Residue Replacements in a Nanobody Against a Conjugal Transfer Protein

The target is a conjugal transfer protein from Anaeromassilibacillus sp. An172, and the sequence used may be only one domain of it.

Target sequence: MVIKITPKQSKRINALIKKLCCNYVDGSCLLLDDGEEHACVQCISRYGIYCNYFKNAVLPADRELFAEIMQPSRQKRCQICKSYFVPRAKNQRYCPNCAAVQKRKKAAERQRRKRAVQSQAGFRVQP

Starting nanobody: EVQLVESGGGLVQPGGSLRLSCVGSGRTDRADLWGWYRQAPGQEPEFLARIRKSGRTRYADSVKGRFTISRDLAKSTVYLQMDYLKPEDTAVYYCNAYVKATGEAAWGQGTQVTVSS

A model of the two together, with the target as the first chain:
Amino acid sequence: MVIKITPKQSKRINALIKKLCCNYVDGSCLLLDDGEEHACVQCISRYGIYCNYFKNAVLPADRELFAEIMQPSRQKRCQICKSYFVPRAKNQRYCPNCAAVQKRKKAAERQRRKRAVQSQAGFRVQP
Amino acid sequence: EVQLVESGGGLVQPGGSLRLSCVGSGRTDRADLWGWYRQAPGQEPEFLARIRKSGRTRYADSVKGRFTISRDLAKSTVYLQMDYLKPEDTAVYYCNAYVKATGEAAWGQGTQVTVSS
């Protein structure tokens, strides 16, 4: 039961391990704490998620990568750029970047017609 | 189930100190690793410190010498003592814990630390 990953995801996983995994030291893993040298099995893995510590304690800190790998059913495809994203609302059709572009275009249109309407913005952290 | 709650955050002047607490419930007495992390707005999360069940610690270079992780086994609590605080330490601080035997992990919901004059 190995969760499969792509080469792009593997690259992002390795970068995430170097930044956040408290057991990672220069290619080695300190998780077992048994006095032996161990390679980081997740860093040398090309095709799947093999480390439970990474899967459960590290990966969730990167909300988008976590959703991409672990929760593909929560992703939607942006109707503009076709990139996958995690919607904040059920009817959200655009990724955050494309939504921001659309919001700016509509705000500029309203300013040209003049005087009267509101603007919006938002930010979220996954629990 | 492992559940964690952080506390002890607040507003502090540069050069000041704070002590954060991370209280575990459920099976936290079985955790093998405890860690502290932080995330400032618009930034990626950053590892700060971890402590093993054995008491062995590790620190990120950015906080070494200023922050100290410790734990109280009887209270199922892990602490982060933060000294010589700087404005760049402003962030939401999170703890996590990991149980090797089950592969279970948990993150707290975070506590805000603001270092400002």

Every structure here is computed, and whether a variant is called more or less likely to bind reflects how a structure prediction model scored its interface; nothing was measured. Residues are numbered in order along each chain, not by an antibody scheme.

The first variant was R50N + R58G, two replacements in CDR2, the binder's second variable loop. By the model, it was less likely to bind than the starting design, which remained the best design so far. In that design, the binder's R50 packed against the target's C22, while the R58 side chain hydrogen-bonded to the backbone of C22 and Y24. The model could not place N50 or G58 with confidence. Glycine has no side chain with which to replace R58's hydrogen bonds, which may be part of the reason, but the two changes were not separated.

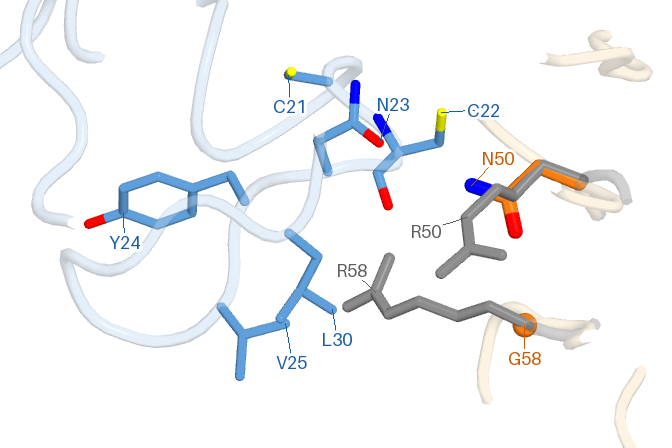
R50N + R58G laid onto the earlier design's pose, with the old binder side chains in gray, the new ones in orange, and target residues C21, C22, N23, Y24, V25 and L30 in blue. Only one of the repeated predictions is pictured each time, with dashes for its possible hydrogen bonds; a bond that most other predictions lack is treated as absent in the text.

R56K came next, also in CDR2. The model rated it about as likely to bind as the starting design, so it was not carried forward. R56 formed a salt bridge with D33, an acidic residue in a target loop, and K56 formed one too. Both side chains are positively charged, which probably explains the similar result. Elsewhere, the binder's N96 gained a hydrogen bond to the backbone of A57, with no clear effect on the prediction.

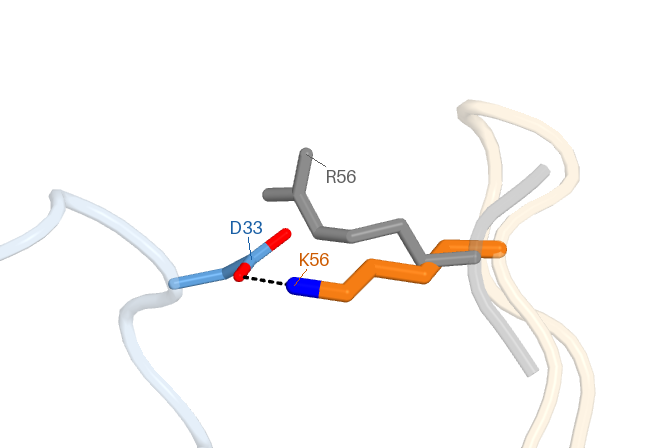
R56K in the binder, beside D33 of the target.

In R50L + R52I, two CDR2 arginines gave way to greasy side chains. This variant was less likely to bind, by the model, and the starting design stayed in place. R52 had been busy: its side chain bridged D33, packed on L30 and D33, and hydrogen-bonded to the backbone of L30 and L31. Neither new side chain had a confident position. Isoleucine carries no charge to pair with D33, a likely part of the loss, though L50 may have contributed.

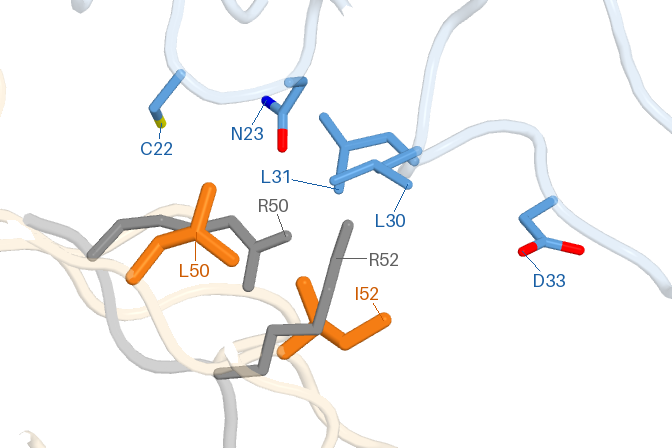
R50L + R52I, with target residues C22, N23, L30, L31 and D33.

R52W tested position 52 alone. It too was predicted less likely to bind than the best design so far, which was still the starting one. The arginine's contacts with L30, L31 and D33 were the ones at stake, and the model gave no dependable placement for the tryptophan. Tryptophan is large and aromatic but uncharged, so it could not replace the salt bridge with D33; that may be why it fared worse.

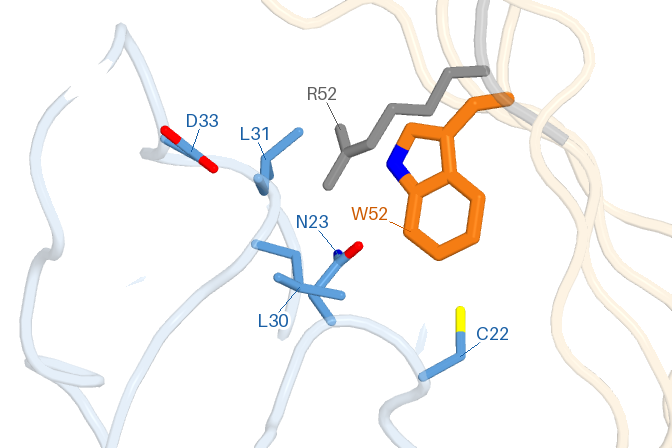
R52W, with target residues C22, N23, L30, L31 and D33.

R58N + G103A paired a CDR2 replacement with one in CDR3, the third variable loop. The model made this variant less likely to bind, and the starting design was kept. R58 had reached the backbone of C22 and Y24, while G103 used its own backbone to hydrogen-bond to N56, on a target helix. Neither N58 nor A103 was placed confidently. Asparagine is shorter than arginine and may have reached less well, but this pair cannot show which change mattered.

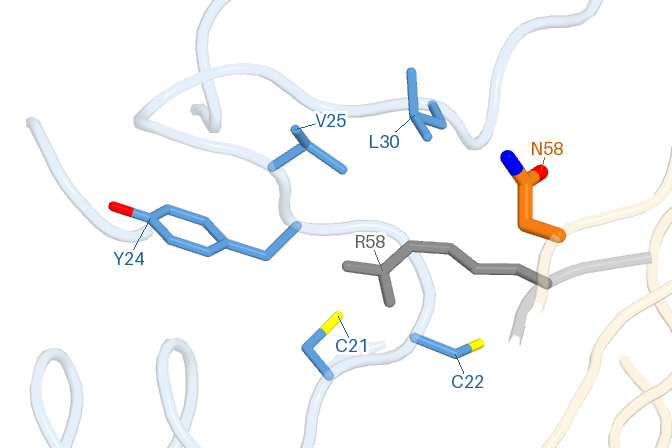
R58N, with target residues C21, C22, Y24, V25 and L30.

L33I + S54Q changed CDR1, the first variable loop, and CDR2 together. By the model, this variant was more likely to bind, and it became the best design so far. I33 kept the packing that L33 had made on Y53, a helix residue of the target. S54 had only grazed D33, and Q54 made no lasting contact at all. N96 gained a hydrogen bond to the backbone of A57, while K100 lost its packing on L31. These contacts do not clearly explain the gain, and neither replacement can be credited alone.

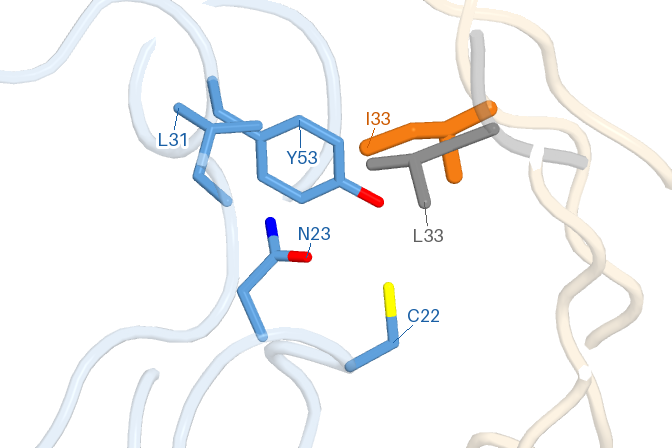
L33I, with target residues C22, N23, L31 and Y53.

The variant I33L + R52L started from that new design. Its predicted binding was less likely, so I33 and R52 were retained. L33 packed on both C22 and Y53, one residue more than I33 had touched. R52, however, had bridged D33, packed on L31 and D33, and hydrogen-bonded to N23 and to the backbone of L30 and L31; L52 only packed on D33. Y37 gained a hydrogen bond to the backbone of L20, and N96 lost its bond to A57. An uncharged leucine cannot form R52's salt bridge, which plausibly hurt, though the change at 33 may also have counted.

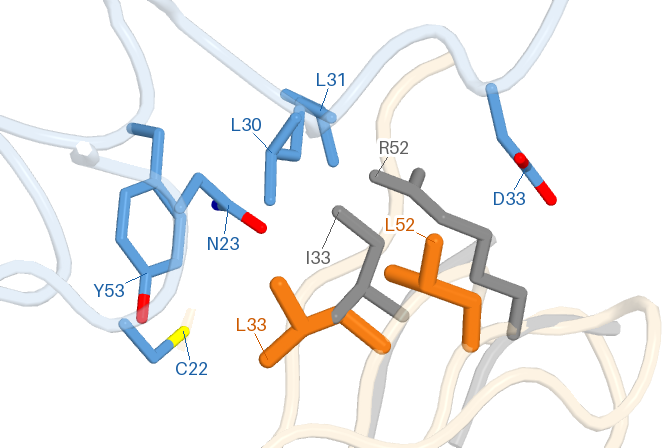
I33L + R52L, with target residues C22, N23, L30, L31, D33 and Y53.

A105P replaced a small CDR3 residue. The model considered it much less likely to bind, and A105 stayed. That alanine packed on N56 and A57, neighbors on a target helix. The proline had no reliable position in the prediction. Proline is bulkier than alanine and its ring restricts the backbone, so it may not have fitted this part of the loop.

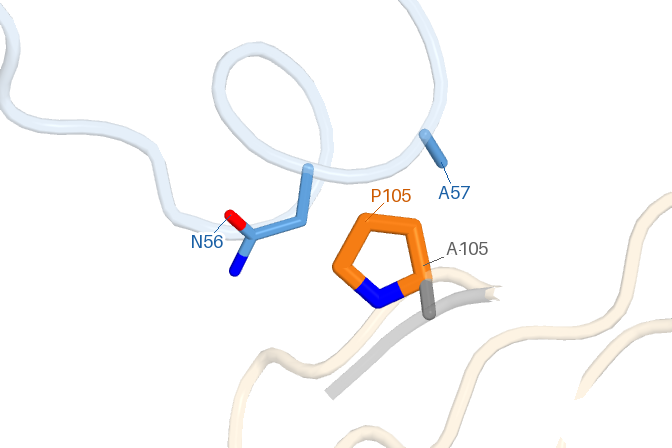
A105P laid onto the earlier design's pose, with target residues N56 and A57.

R50M + G103Q combined changes in CDR2 and CDR3. This variant was more likely to bind, by the model, and both replacements were carried forward. M50 still packed on C22, as R50 had. Q103 kept the backbone hydrogen bond to N56 and added packing and a hydrogen bond to N52, while Y98 gave up its own packing on N52. Glutamine offers a polar side chain where glycine has none, and that may have helped, although the pair does not isolate it.

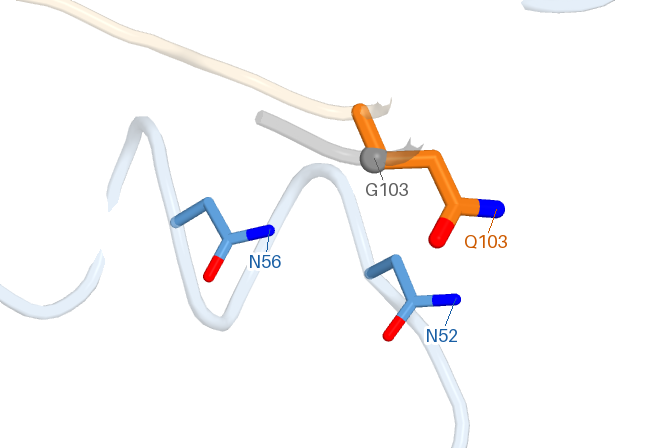
G103Q, with target residues N52 and N56.

K100L was a single replacement in CDR3. The model found it more likely to bind, and it became the best design so far. K100 had packed on L31 and hydrogen-bonded to that residue's backbone; L100 kept only the packing. Two contacts elsewhere also went: R52's hydrogen bond to N23 and W107's packing on A57. A nonpolar leucine probably suits the nonpolar L31 better than a charged lysine does, enough to outweigh the lost hydrogen bond.

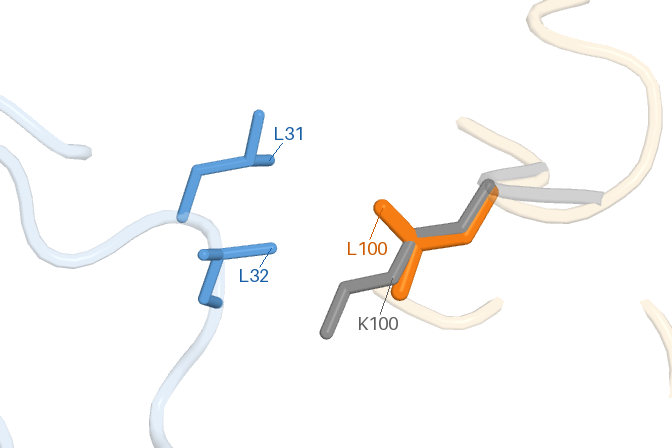
K100L, with target residues L31 and L32.

M50R + Q103G put the original residues back at both positions while keeping L100. It was less likely to bind in the model's estimate, so M50 and Q103 remained. R50 packed on C22 just as M50 had. G103 kept the backbone hydrogen bond to N56 but lost both side-chain contacts with N52. Y98 gained contacts with L31, N52 and Y53, while F47 lost a backbone hydrogen bond with K19 and R58 its packing on V25. Losing glutamine's polar side chain near N52 may have cost more than Y98 recovered, but the change at 50 was not ruled out.

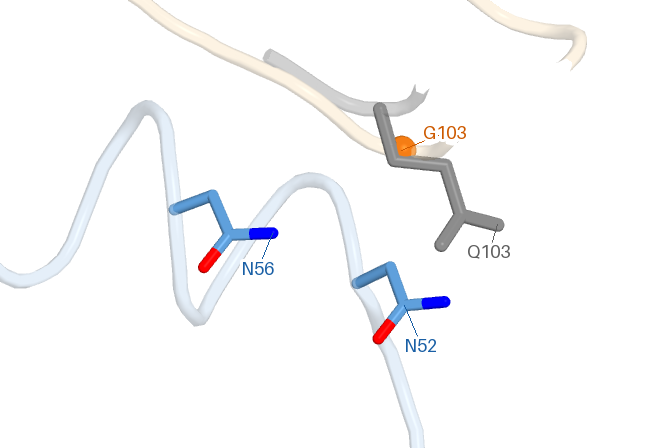
Q103G, with target residues N52 and N56.

M50R + R52G placed an arginine at one CDR2 position and removed one from another. The model rated this variant more likely to bind, and it became the best design so far. R50 now packed on C22 and L30 and hydrogen-bonded to N23, well beyond M50's packing on C22. G52 merely skimmed D33, giving up R52's salt bridge and its hydrogen bonds to the backbone of L30 and L31. I33 packed on L31 and Y53, and Y37 bonded to the backbone of L20, though F47 lost contacts with K19 and L20. Having no side chain, G52 may have left room for R50 to reach farther. The two changes were tested only as a pair.

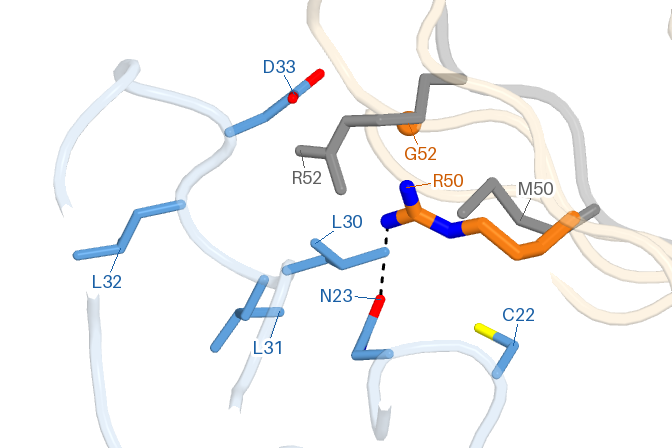
M50R + R52G, with target residues C22, N23, L30, L31, L32 and D33.

I33L + K53R touched CDR1 and CDR2. By the model, the variant was less likely to bind, and I33 and K53 stayed. L33 kept its packing on Y53 but exchanged L31 for C22. K53 had lain at the edge of D33, and R53 made only faint contact with L32 and D33. R56 also lost its packing on L30. Leucine and isoleucine are equally greasy, so polarity offers no explanation, and the contacts do not show which replacement was responsible.

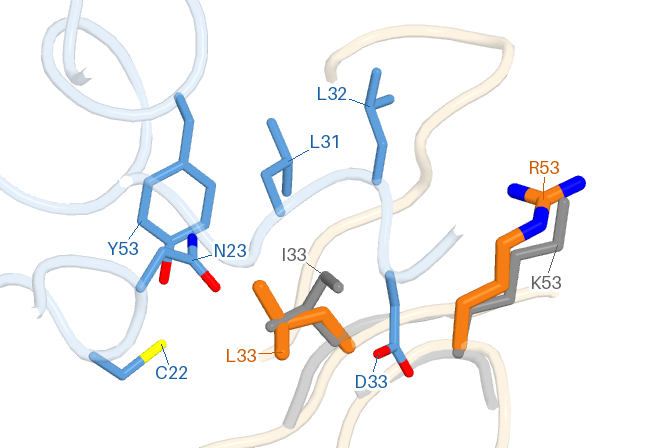
I33L + K53R, with target residues C22, N23, L31, L32, D33 and Y53.

R56K + Y98S joined a CDR2 change to one in CDR3. This variant was much less likely to bind, by the model, and was set aside. K56 held the salt bridge with D33 but lost R56's packing on L30. Y98 had packed on L31, N52 and Y53; S98 kept only Y53. Q54 lost its contacts with D33 as well. Since R56K alone had made little difference in the starting design, suspicion falls on Y98S: serine is small and lacks tyrosine's aromatic ring. The surrounding design had changed since then, so this remains an inference.

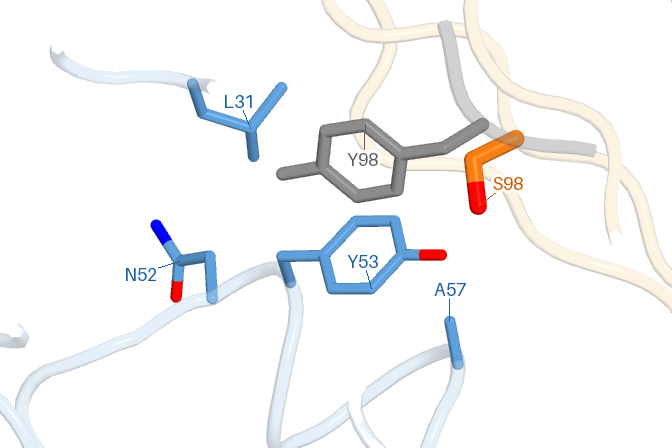
Y98S, with target residues L31, N52, Y53 and A57.

Q54E introduced a negative charge in CDR2. The model judged it about as likely to bind as the best design so far, so Q54 was kept. Both residues packed on D33 and hydrogen-bonded to it through their own backbone. Because that bond does not depend on the side chain, the swap may have mattered little.

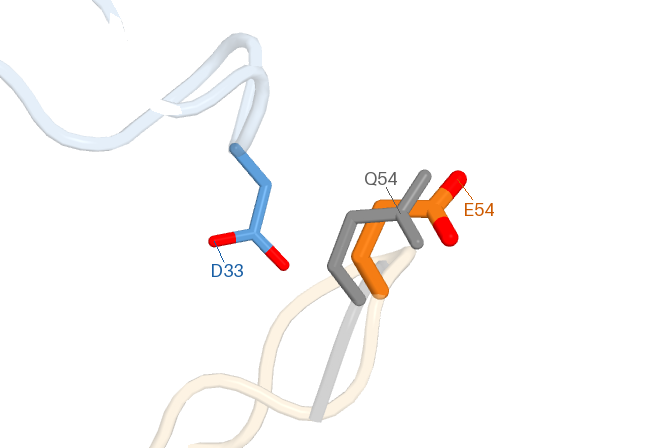
Q54E, with target residue D33.

R50N + Y98P again paired CDR2 with CDR3. Predicted binding became much less likely, and both original residues stayed. R50 had packed on C22 and L30 and hydrogen-bonded to N23; Y98 had packed on L31, N52 and Y53. The model was unsure where either new side chain belonged. Proline lacks tyrosine's aromatic ring, a probable part of the loss, but N50 may share the blame.

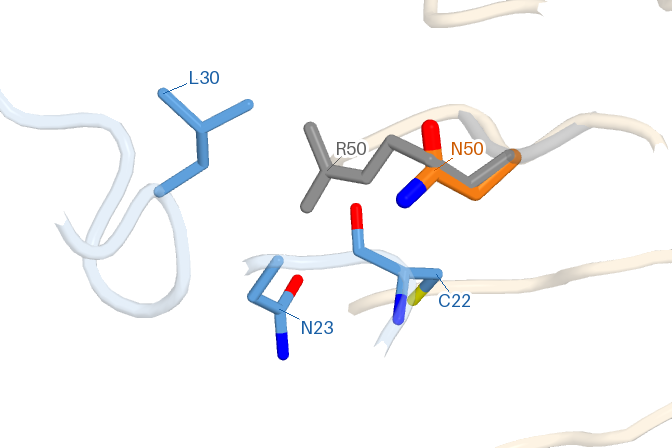
R50N laid onto the earlier design's pose, with target residues C22, N23 and L30.

R58N was now tried by itself. It was less likely to bind, by the model, and R58 was retained. The arginine side chain had hydrogen-bonded to the backbone of C21, C22 and Y24 and packed on V25, whereas N58 reached only the backbone of C22. F47 regained packing on L20, and R50 gained a hydrogen bond to the backbone of L30, yet the prediction still worsened. Asparagine's shorter side chain probably could not span the same stretch of the loop.

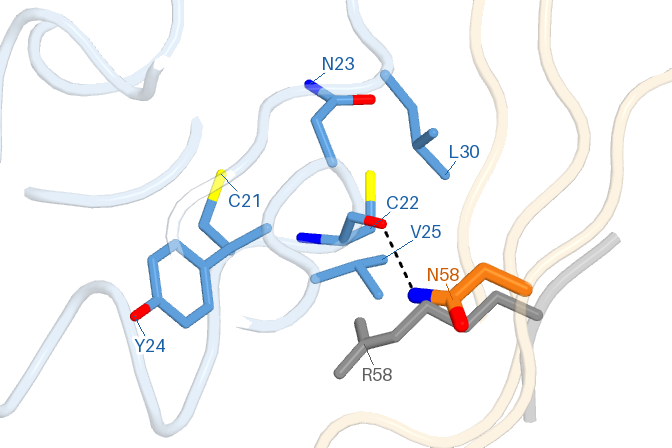
R58N, with target residues C21, C22, N23, Y24, V25 and L30.

G52D + Q103V altered CDR2 and CDR3. The model called it less likely to bind, and the best design so far was unchanged. D52 formed no stable contact with the target. V103 kept its packing on N52 and its backbone bond to N56 but lost the side-chain hydrogen bond to N52. Q54 lost its contacts with D33, and R56 its packing on L30. A negative D52 would be expected to repel the negative D33, though the loss of glutamine at 103 may have mattered too.

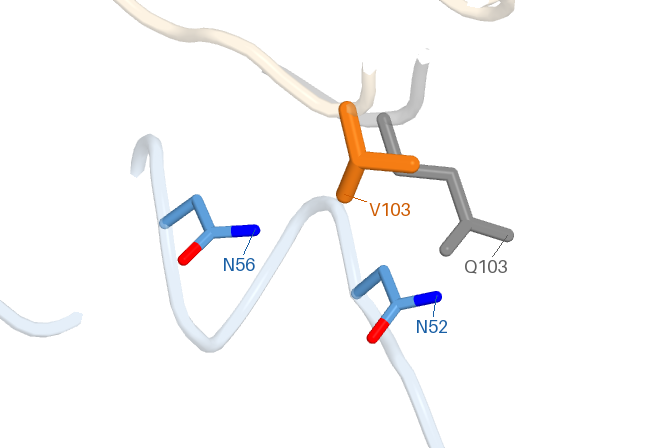
Q103V, with target residues N52 and N56.

The best design overall was therefore the one that arose from M50R + R52G. It differs from the starting nanobody by L33I, R52G, S54Q, K100L and G103Q, with R50 back in its original form, and the model predicts that it is much more likely to bind than the start.

Final nanobody: EVQLVESGGGLVQPGGSLRLSCVGSGRTDRADIWGWYRQAPGQEPEFLARIGKQGRTRYADSVKGRFTISRDLAKSTVYLQMDYLKPEDTAVYYCNAYVLATQEAAWGQGTQVTVSS

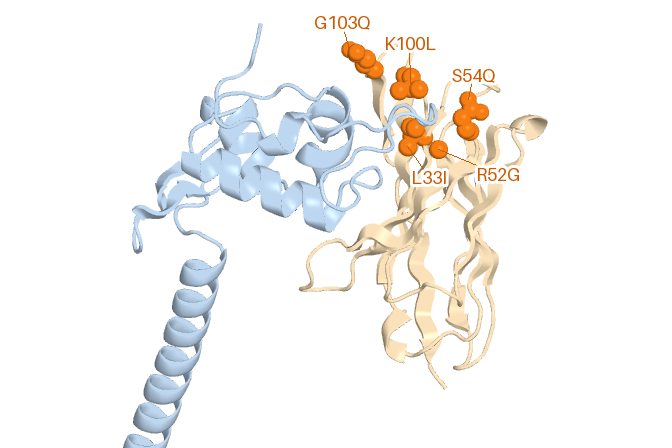
The whole final complex, with the target in pale blue, the binder in pale orange, and the side chains that differ from the start as orange spheres.

For this target, the predictions favor a binder that meets two surfaces at once: the loop running from C21 to D33, and the helix carrying N52, Y53, N56 and A57. Position 58 wants a long, positively charged side chain that can hydrogen-bond to the loop's backbone; arginine did this, and asparagine alone fell short. Position 56 wants a positive charge facing D33, where lysine seemed an acceptable stand-in for arginine in the starting design.

Position 100 favors a nonpolar side chain against L31. Position 98 appears to want a large aromatic one, since serine and proline each came with a sharp predicted loss, though always beside another change. Position 105 should stay small, and proline is best avoided there. At 103, glutamine looks favorable for its polar contact with N52, but it was never tested alone.

Positions 50 and 52 are best considered together. Arginine at 52 outperformed tryptophan when 50 was also arginine, yet glycine at 52 accompanied a gain when arginine returned at 50. Bulky uncharged side chains at 52 look unpromising, and aspartate there is doubtful. At 33, isoleucine appears in the best design, but its advantage over leucine was never isolated. Position 54 tolerated either glutamine or glutamate. The framework residues Y37, P45, F47 and W107 also line the predicted interface, mostly with nonpolar or aromatic surface near L20, C22, A57 and A61; none was varied, so keeping them is the cautious choice.